Engineer: A lysine near the start of the bacterial toxin RelE meets a cluster of aspartates on our 91-residue minibinder.

The target, RelE: MNVIKKKKLDGYATQHTDAAEQLTSWRKLFEKSDFSDIHAIRAALPTADFADPYTVFNIKGNNYRLITIIHYRPQRVYIKEFFTHAEYDQWNRKRSKRK

The starting binder: MSGSNRAKVIKYLKKIIAVVRRAKNGEISVDEMFKELNPIVDLIDELDEQGETEVSDKLDDIYPDSYNVWAHTGSVALFLEKLEKHLKELQ

Structure prediction before any mutation:
């Protein structure tokens, strides 16, 4: 898949050095893979979660969440946000209330 | 966002809208629409690598938001409507 805004991942790795190796592994996995849907992603990454319109990945166990948008037909992955678990919970709660 | 950056966002957004409108009008298929859209979206990603990060980030908010309407509904008309709403908000 084509990973859009890869530069964002470099910034996250610099800000969160304990996550840097797993962010690189995540990027390499997606660049080398042609996932057709969320089920294909979950076969490789069982903890991947869909929270419409986002696909959310655990990085460094439960420590971090990588927030993406995935367009399967053109094979594109947009890097959107990178949160601690607590930041993700707060962000997700605010999203639900704004609706 | 500066007026110069706003004008650049509008330029790329109008290119995307023109392709989607042709599909809505039956001039091209949905498959042909995405074949024409893909190089435009690739250029948007290249803008970030060239230092045009504000323009690229704004388009990466607009286009995925609008694409998700199509992905959810299968409707080119609703895809176009969402894109046009974003354009109106910029103008």

Analyst: That is target K5, on a positively charged face that includes R73, R76 and K80. Binder helices 2 and 3 lie across it. All structures and outcomes here are computed, with no experimental confirmation. Each mutant is compared with the parent, the best design so far.

Engineer: How would you characterise D42N?

Analyst: Predicted binding is about unchanged, so the parent stays. On helix 2, the salt bridge to target R76 becomes a hydrogen bond. Binder D45 picks up a salt bridge to R76, which may compensate.

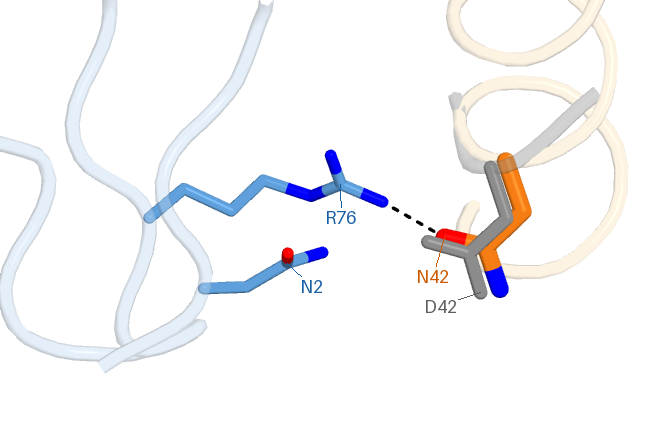
D42N, with the old side chain gray, the new one orange, and target N2 and R76 blue. The close-ups each come from a single predicted structure, whose polar contacts are dashed; some don't hold up in repeat predictions, and the text doesn't count them.

Engineer: Is S66L with H72R a downgrade?

Analyst: No, a large predicted upgrade, and the new parent. Both sit on helix 3. Before and after, position 66 has no lasting target contact and 72 only grazes target D52. Nearby acid could favor arginine, but neither mutation is tested alone. Binder D48 gains a salt bridge to target K5, while binder D60 moves its own from K5 to target K80.

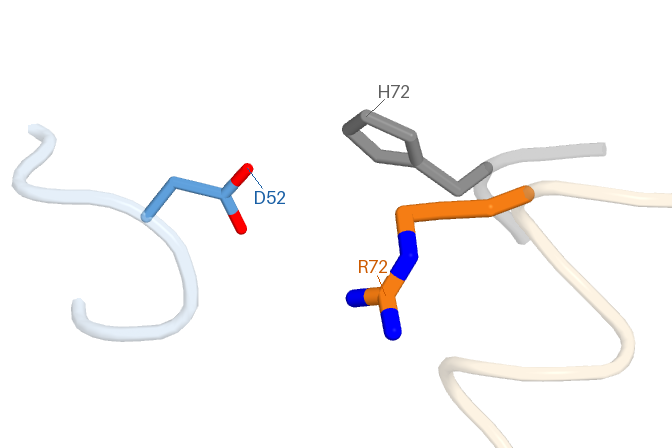
H72R beside target D52.

Engineer: Should D48S with D61A keep, gain or lose binding?

Analyst: It is likely to lose a great deal, and no reliable docking emerges. Binder D61 has no stable contact in the parent, but D48, on helix 2, lies against target K5 and K7. Losing its charge pairing with K5 is a plausible cause.

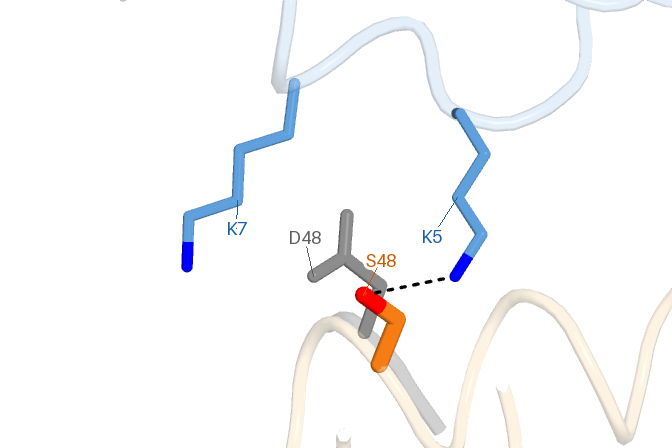
D48S beside target K5 and K7.

Engineer: Is binding worse or better with D48G and S56D?

Analyst: Far worse, as modelled, with the binder's placement uncertain. Glycine removes the acid beside target K5 and can loosen a helix. Binder S56 hydrogen-bonds to that lysine from helix 3, and an aspartate there does not rescue the mutant.

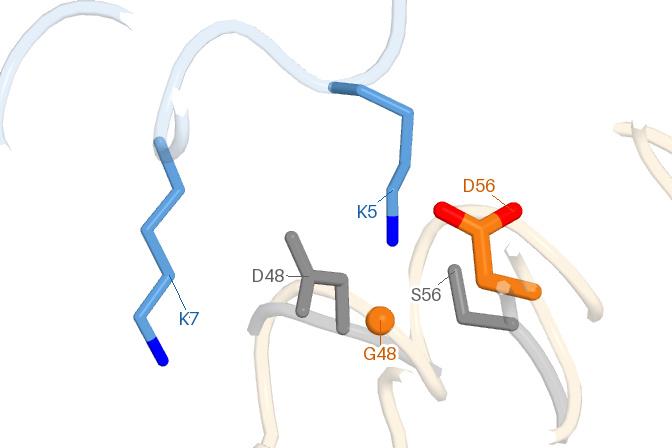
D48G and S56D overlaid on the parent's pose, with target K5 and K7.

Engineer: What is the net effect of P64R with D65L?

Analyst: A large predicted loss, with no dependable pose. On helix 3, P64 rests against target I69 and Y78, while D65 just brushes I69. Adding a positive charge and removing a negative one probably suits this basic surface poorly.

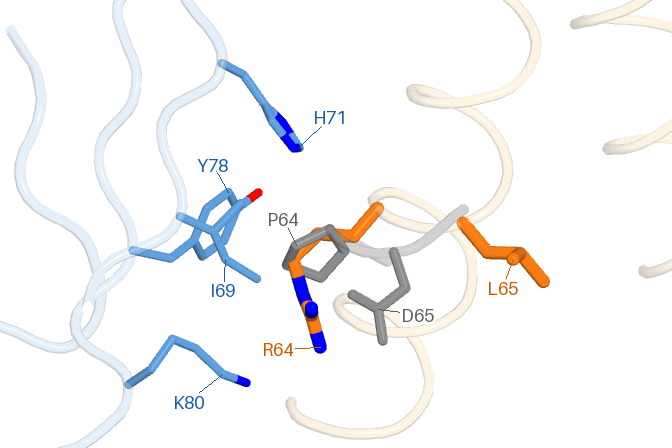
P64R and D65L with target I69, H71, Y78 and K80.

Engineer: Does D48V with D65N bind better?

Analyst: No, predicted binding falls sharply and the docking is unresolved. Binder D65 hardly reaches the target, whereas valine cannot replace D48's salt bridge to target K5. Every mutant lacking D48 has fared badly, although each carries a second mutation.

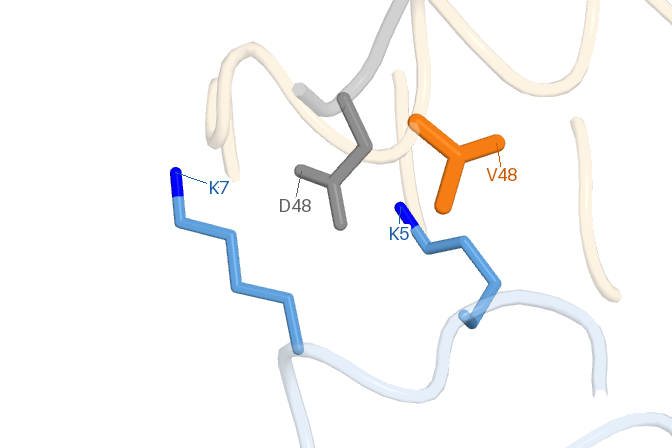
D48V overlaid on the parent's pose, with target K5 and K7.

Engineer: Characterise the outcome of N38F with D60M.

Analyst: Severely impaired binding is predicted, without a trustworthy pose. In the parent, N38 on helix 2 hydrogen-bonds to target R76, and D60 on helix 3 pairs with target K80. Hydrophobic side chains can do neither, but the blame cannot be divided.

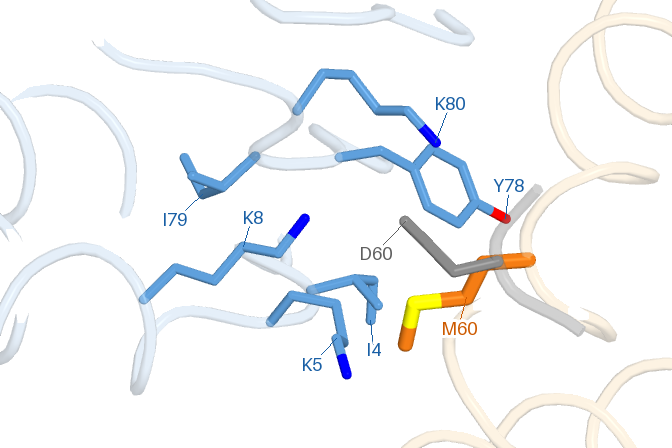
D60M overlaid on the parent's pose, with target K5, Y78, I79 and K80.

Engineer: Should S4F count as a downgrade?

Analyst: Yes, a large one in the prediction. Neither serine nor phenylalanine at this helix 1 position holds a target contact, so the contacts do not explain it.

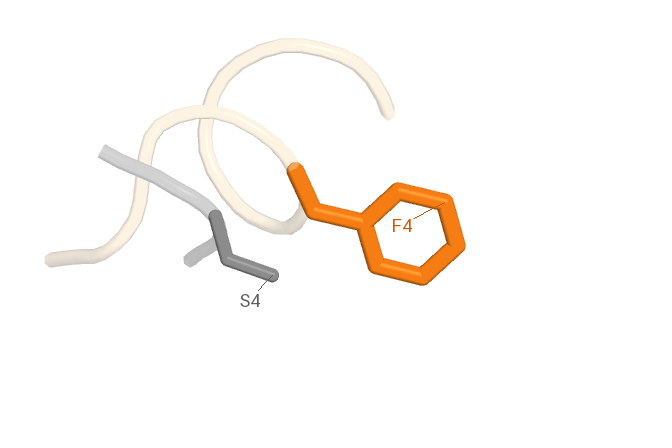
S4F, with no target residue close enough to draw.

Engineer: Is D45N with P64I expected to keep, gain or lose binding?

Analyst: Likely to lose it. On helix 2, N45 still touches target I4 but drops the hydrogen bond to the K5 backbone. Binder I64 lies against target I69, H71 and Y78, without the former backbone bond to H71. Binder D48 also loses its salt bridge to K5, though D60 gains one. The packing seems not to repay the lost polar contacts.

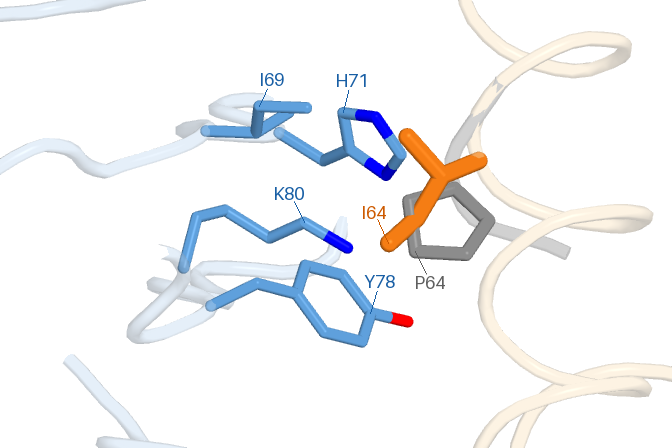
P64I with target I69, H71, Y78 and K80.

Engineer: Worse or better with V41W and P64Y?

Analyst: Much worse by prediction, and the complex is poorly defined. Binder V41, on helix 2, sits against target R76, and binder P64 against target I69 and Y78. Large rings may overcrowd either spot.

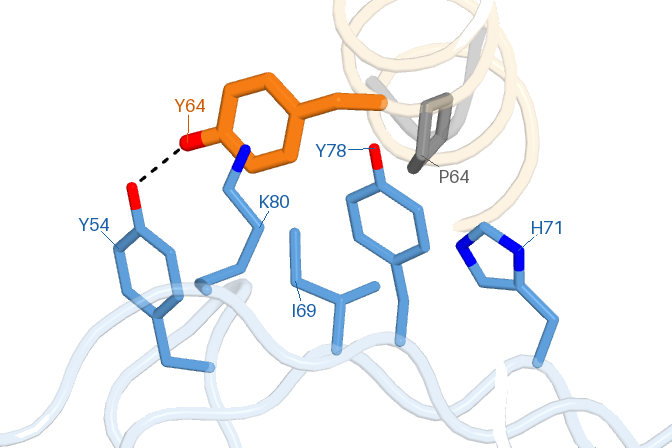
P64Y with target Y54, I69, H71, Y78 and K80.

Engineer: What is the net effect of D60L with P64L?

Analyst: Essentially none is predicted, so the parent stays. Binder L60 gives up target K80 and leans on K5 and Y78, while binder D61 takes over the K80 salt bridge. Binder L64 retains only target Y78. Moderate hydrophobic side chains appear tolerable in this pairing, perhaps because a neighboring acid steps in.

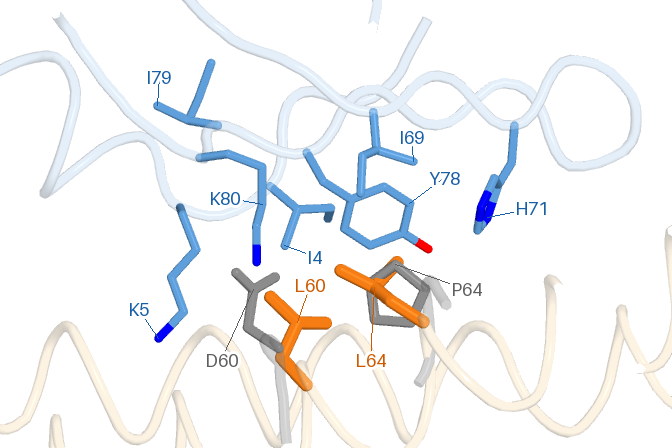
D60L and P64L with target K5, I69, H71, Y78 and K80.

Engineer: Does K11E with D60N improve binding?

Analyst: Yes, predicted binding goes up, and this becomes the parent. Binder N60 trades the salt bridge with target K80 for a hydrogen bond to the I79 backbone, keeping its other contacts. Unlike aspartate, an amide side chain can donate to a backbone carbonyl, which may explain the gain. Binder E11, on helix 1, makes no lasting contact, but its charge could also help.

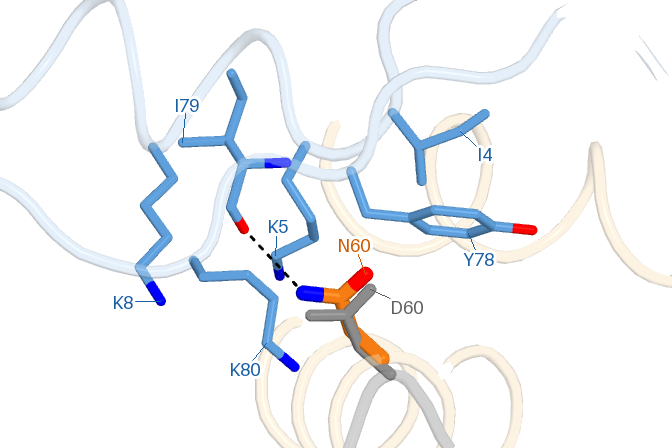
D60N with target K5, Y78, I79 and K80.

Engineer: How would you characterise N60F with P64D?

Analyst: Impaired binding, as modelled, with a shifted pose. Binder F60 swaps hydrogen bonds with target I79 and K80 for packing against I69 and Y78. Binder D64 leaves that patch and hydrogen-bonds to target H71, while binder N38 lets go of target R76. The ring may be displacing helix 3.

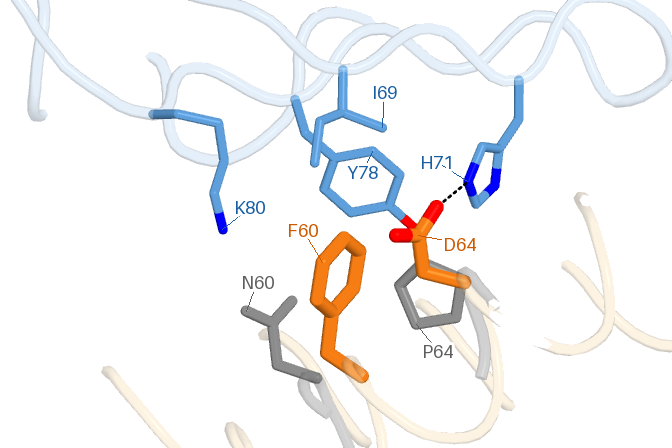
N60F and P64D, with the parent overlaid on the new pose, near target I69, H71, Y78 and K80.

Engineer: Is D57K with Y67E a downgrade?

Analyst: Yes, a steep predicted downgrade, with no convincing docking. On helix 3, D57 pairs with target K5, and Y67 covers target H71 and P74. Lysine could repel K5, and glutamate lacks the ring's packing surface. Either might be responsible.

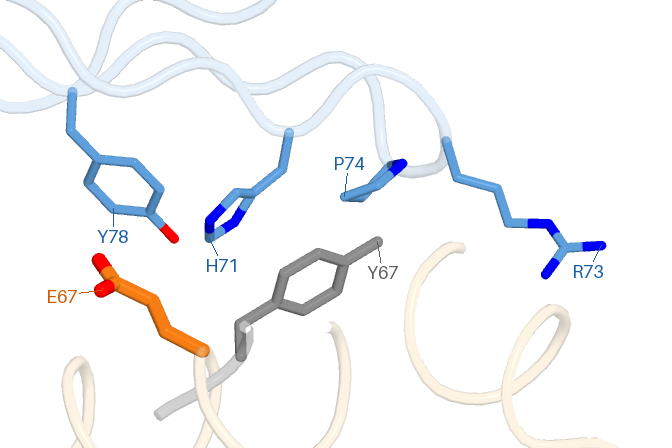
Y67E with target H71, R73, P74 and Y78.

Engineer: Would reverting with N60D and R72H keep, gain or lose binding?

Analyst: It is likely to lose heavily. Binder D60 forms a salt bridge with target K5 but forfeits the I79 backbone bond. Binder R72, which in this parent forms a salt bridge with target D52, gives way to a histidine that only hydrogen-bonds there. Binder E11 and L66 remain, so N60, R72 or both appear to matter.

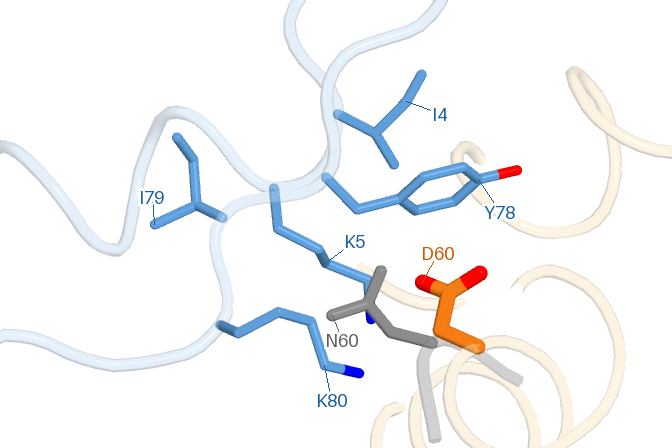
N60D with target I4, K5, Y78, I79 and K80.

Engineer: Is binding worse or better with D42W and Y67Q?

Analyst: Far worse in the prediction, and the placement is doubtful. Tryptophan removes the acid that engages target N2 and R76, and glutamine removes the ring against target H71 and P74. Both replacements of binder Y67 accompany large losses, though neither is isolated.

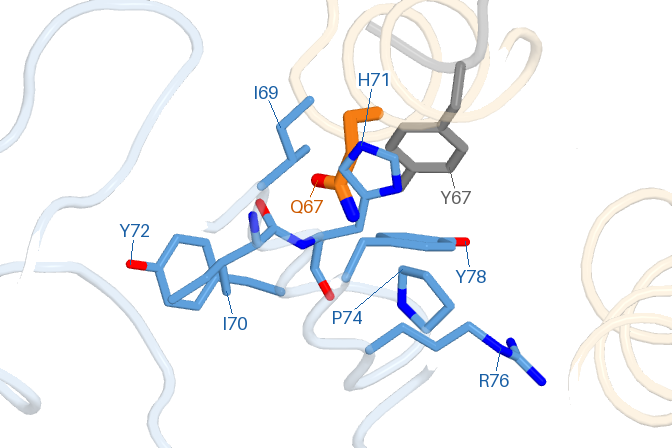
Y67Q overlaid on the parent's pose, with target H71, P74, R76 and Y78.

Engineer: What is the net effect of H86Y?

Analyst: A predicted net loss. Neither residue at this helix 4 position steadily touches the target. Binder N38 loses some contact with target R76 and binder D57 gains a salt bridge to target K8, but these changes offer no clear cause.

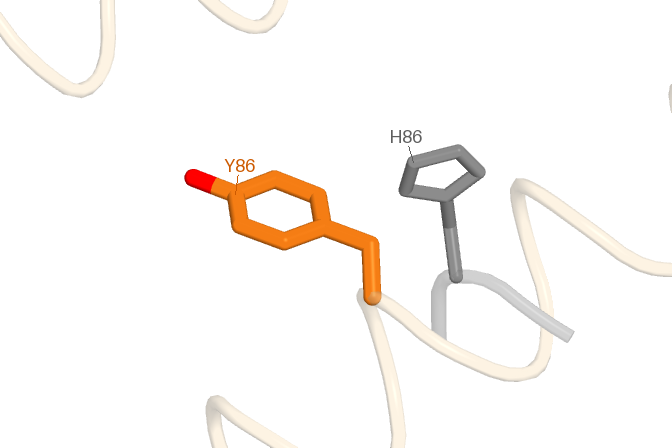
H86Y, with the parent overlaid on the new pose and no target residue near enough to draw.

Engineer: Does S4F make the current parent bind better?

Analyst: No, predicted binding stays about the same, and the mutation is not kept. Position 4 remains off the interface. Binder F34 and Y63 gain packing, while contacts with target R76 thin out. Given its earlier large loss, the effect may depend on the surrounding sequence or reflect variability in the prediction.

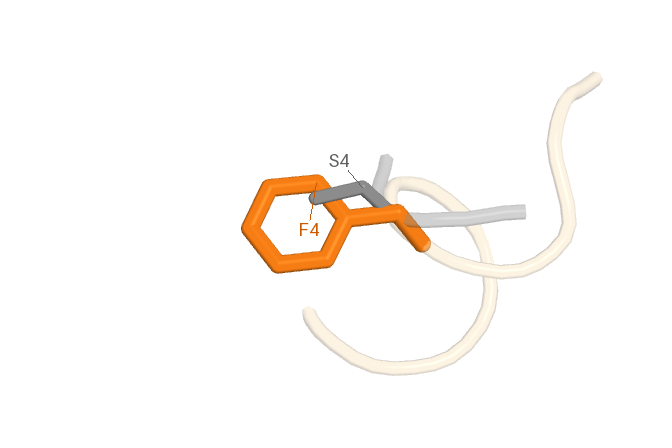
S4F, with no target residue within drawing range.

Engineer: Characterise the outcome of F79M.

Analyst: Improved binding is predicted, and it becomes the parent. Neither side chain on helix 4 holds a target contact. Binder V41 gains packing against target I4, while binder N38 and D42 shed some contacts. Flexible methionine might let the helices settle differently, but the contacts do not establish why it helps.

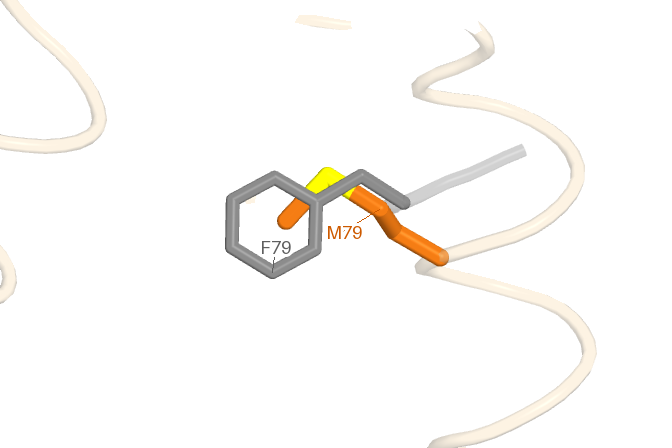
F79M, with no target residue close enough to show.

Engineer: Which design is best overall?

Analyst: The one carrying K11E, D60N, S66L, H72R and F79M. It is predicted to bind far better than the start, with a confidently modelled interface.

Its sequence: MSGSNRAKVIEYLKKIIAVVRRAKNGEISVDEMFKELNPIVDLIDELDEQGETEVSDKLNDIYPDLYNVWARTGSVALMLEKLEKHLKELQ

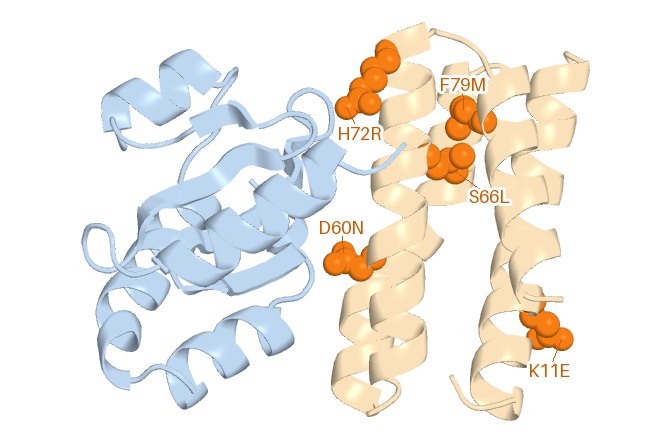
The final complex, with the target pale blue, the binder pale orange, and side chains that differ from the start as orange spheres.

Engineer: What does this target want from a binder?

Analyst: The predictions favor acidic and polar groups around target K5, supplied by binder D45, D48, S56 and D57, with D48 most often implicated. They favor an amide at binder 60 for the target I79 backbone and arginine at 72 for target D52, though the credit is not separated. Binder D61 pairs with target K80, while binder N38 and N68 hydrogen-bond to target R76 and H71, respectively.

For packing, they favor modest hydrophobic side chains at binder 41 and 44 against target I4, a compact residue at 64 against target I69 and Y78, and an aromatic ring at 67 against target H71 and P74. Mostly on evidence from paired mutations, they argue against stripping the acids around target K5, adding positive charge at binder 57 or 64, and placing bulky rings at binder 38, 41, 42, 60 or 64.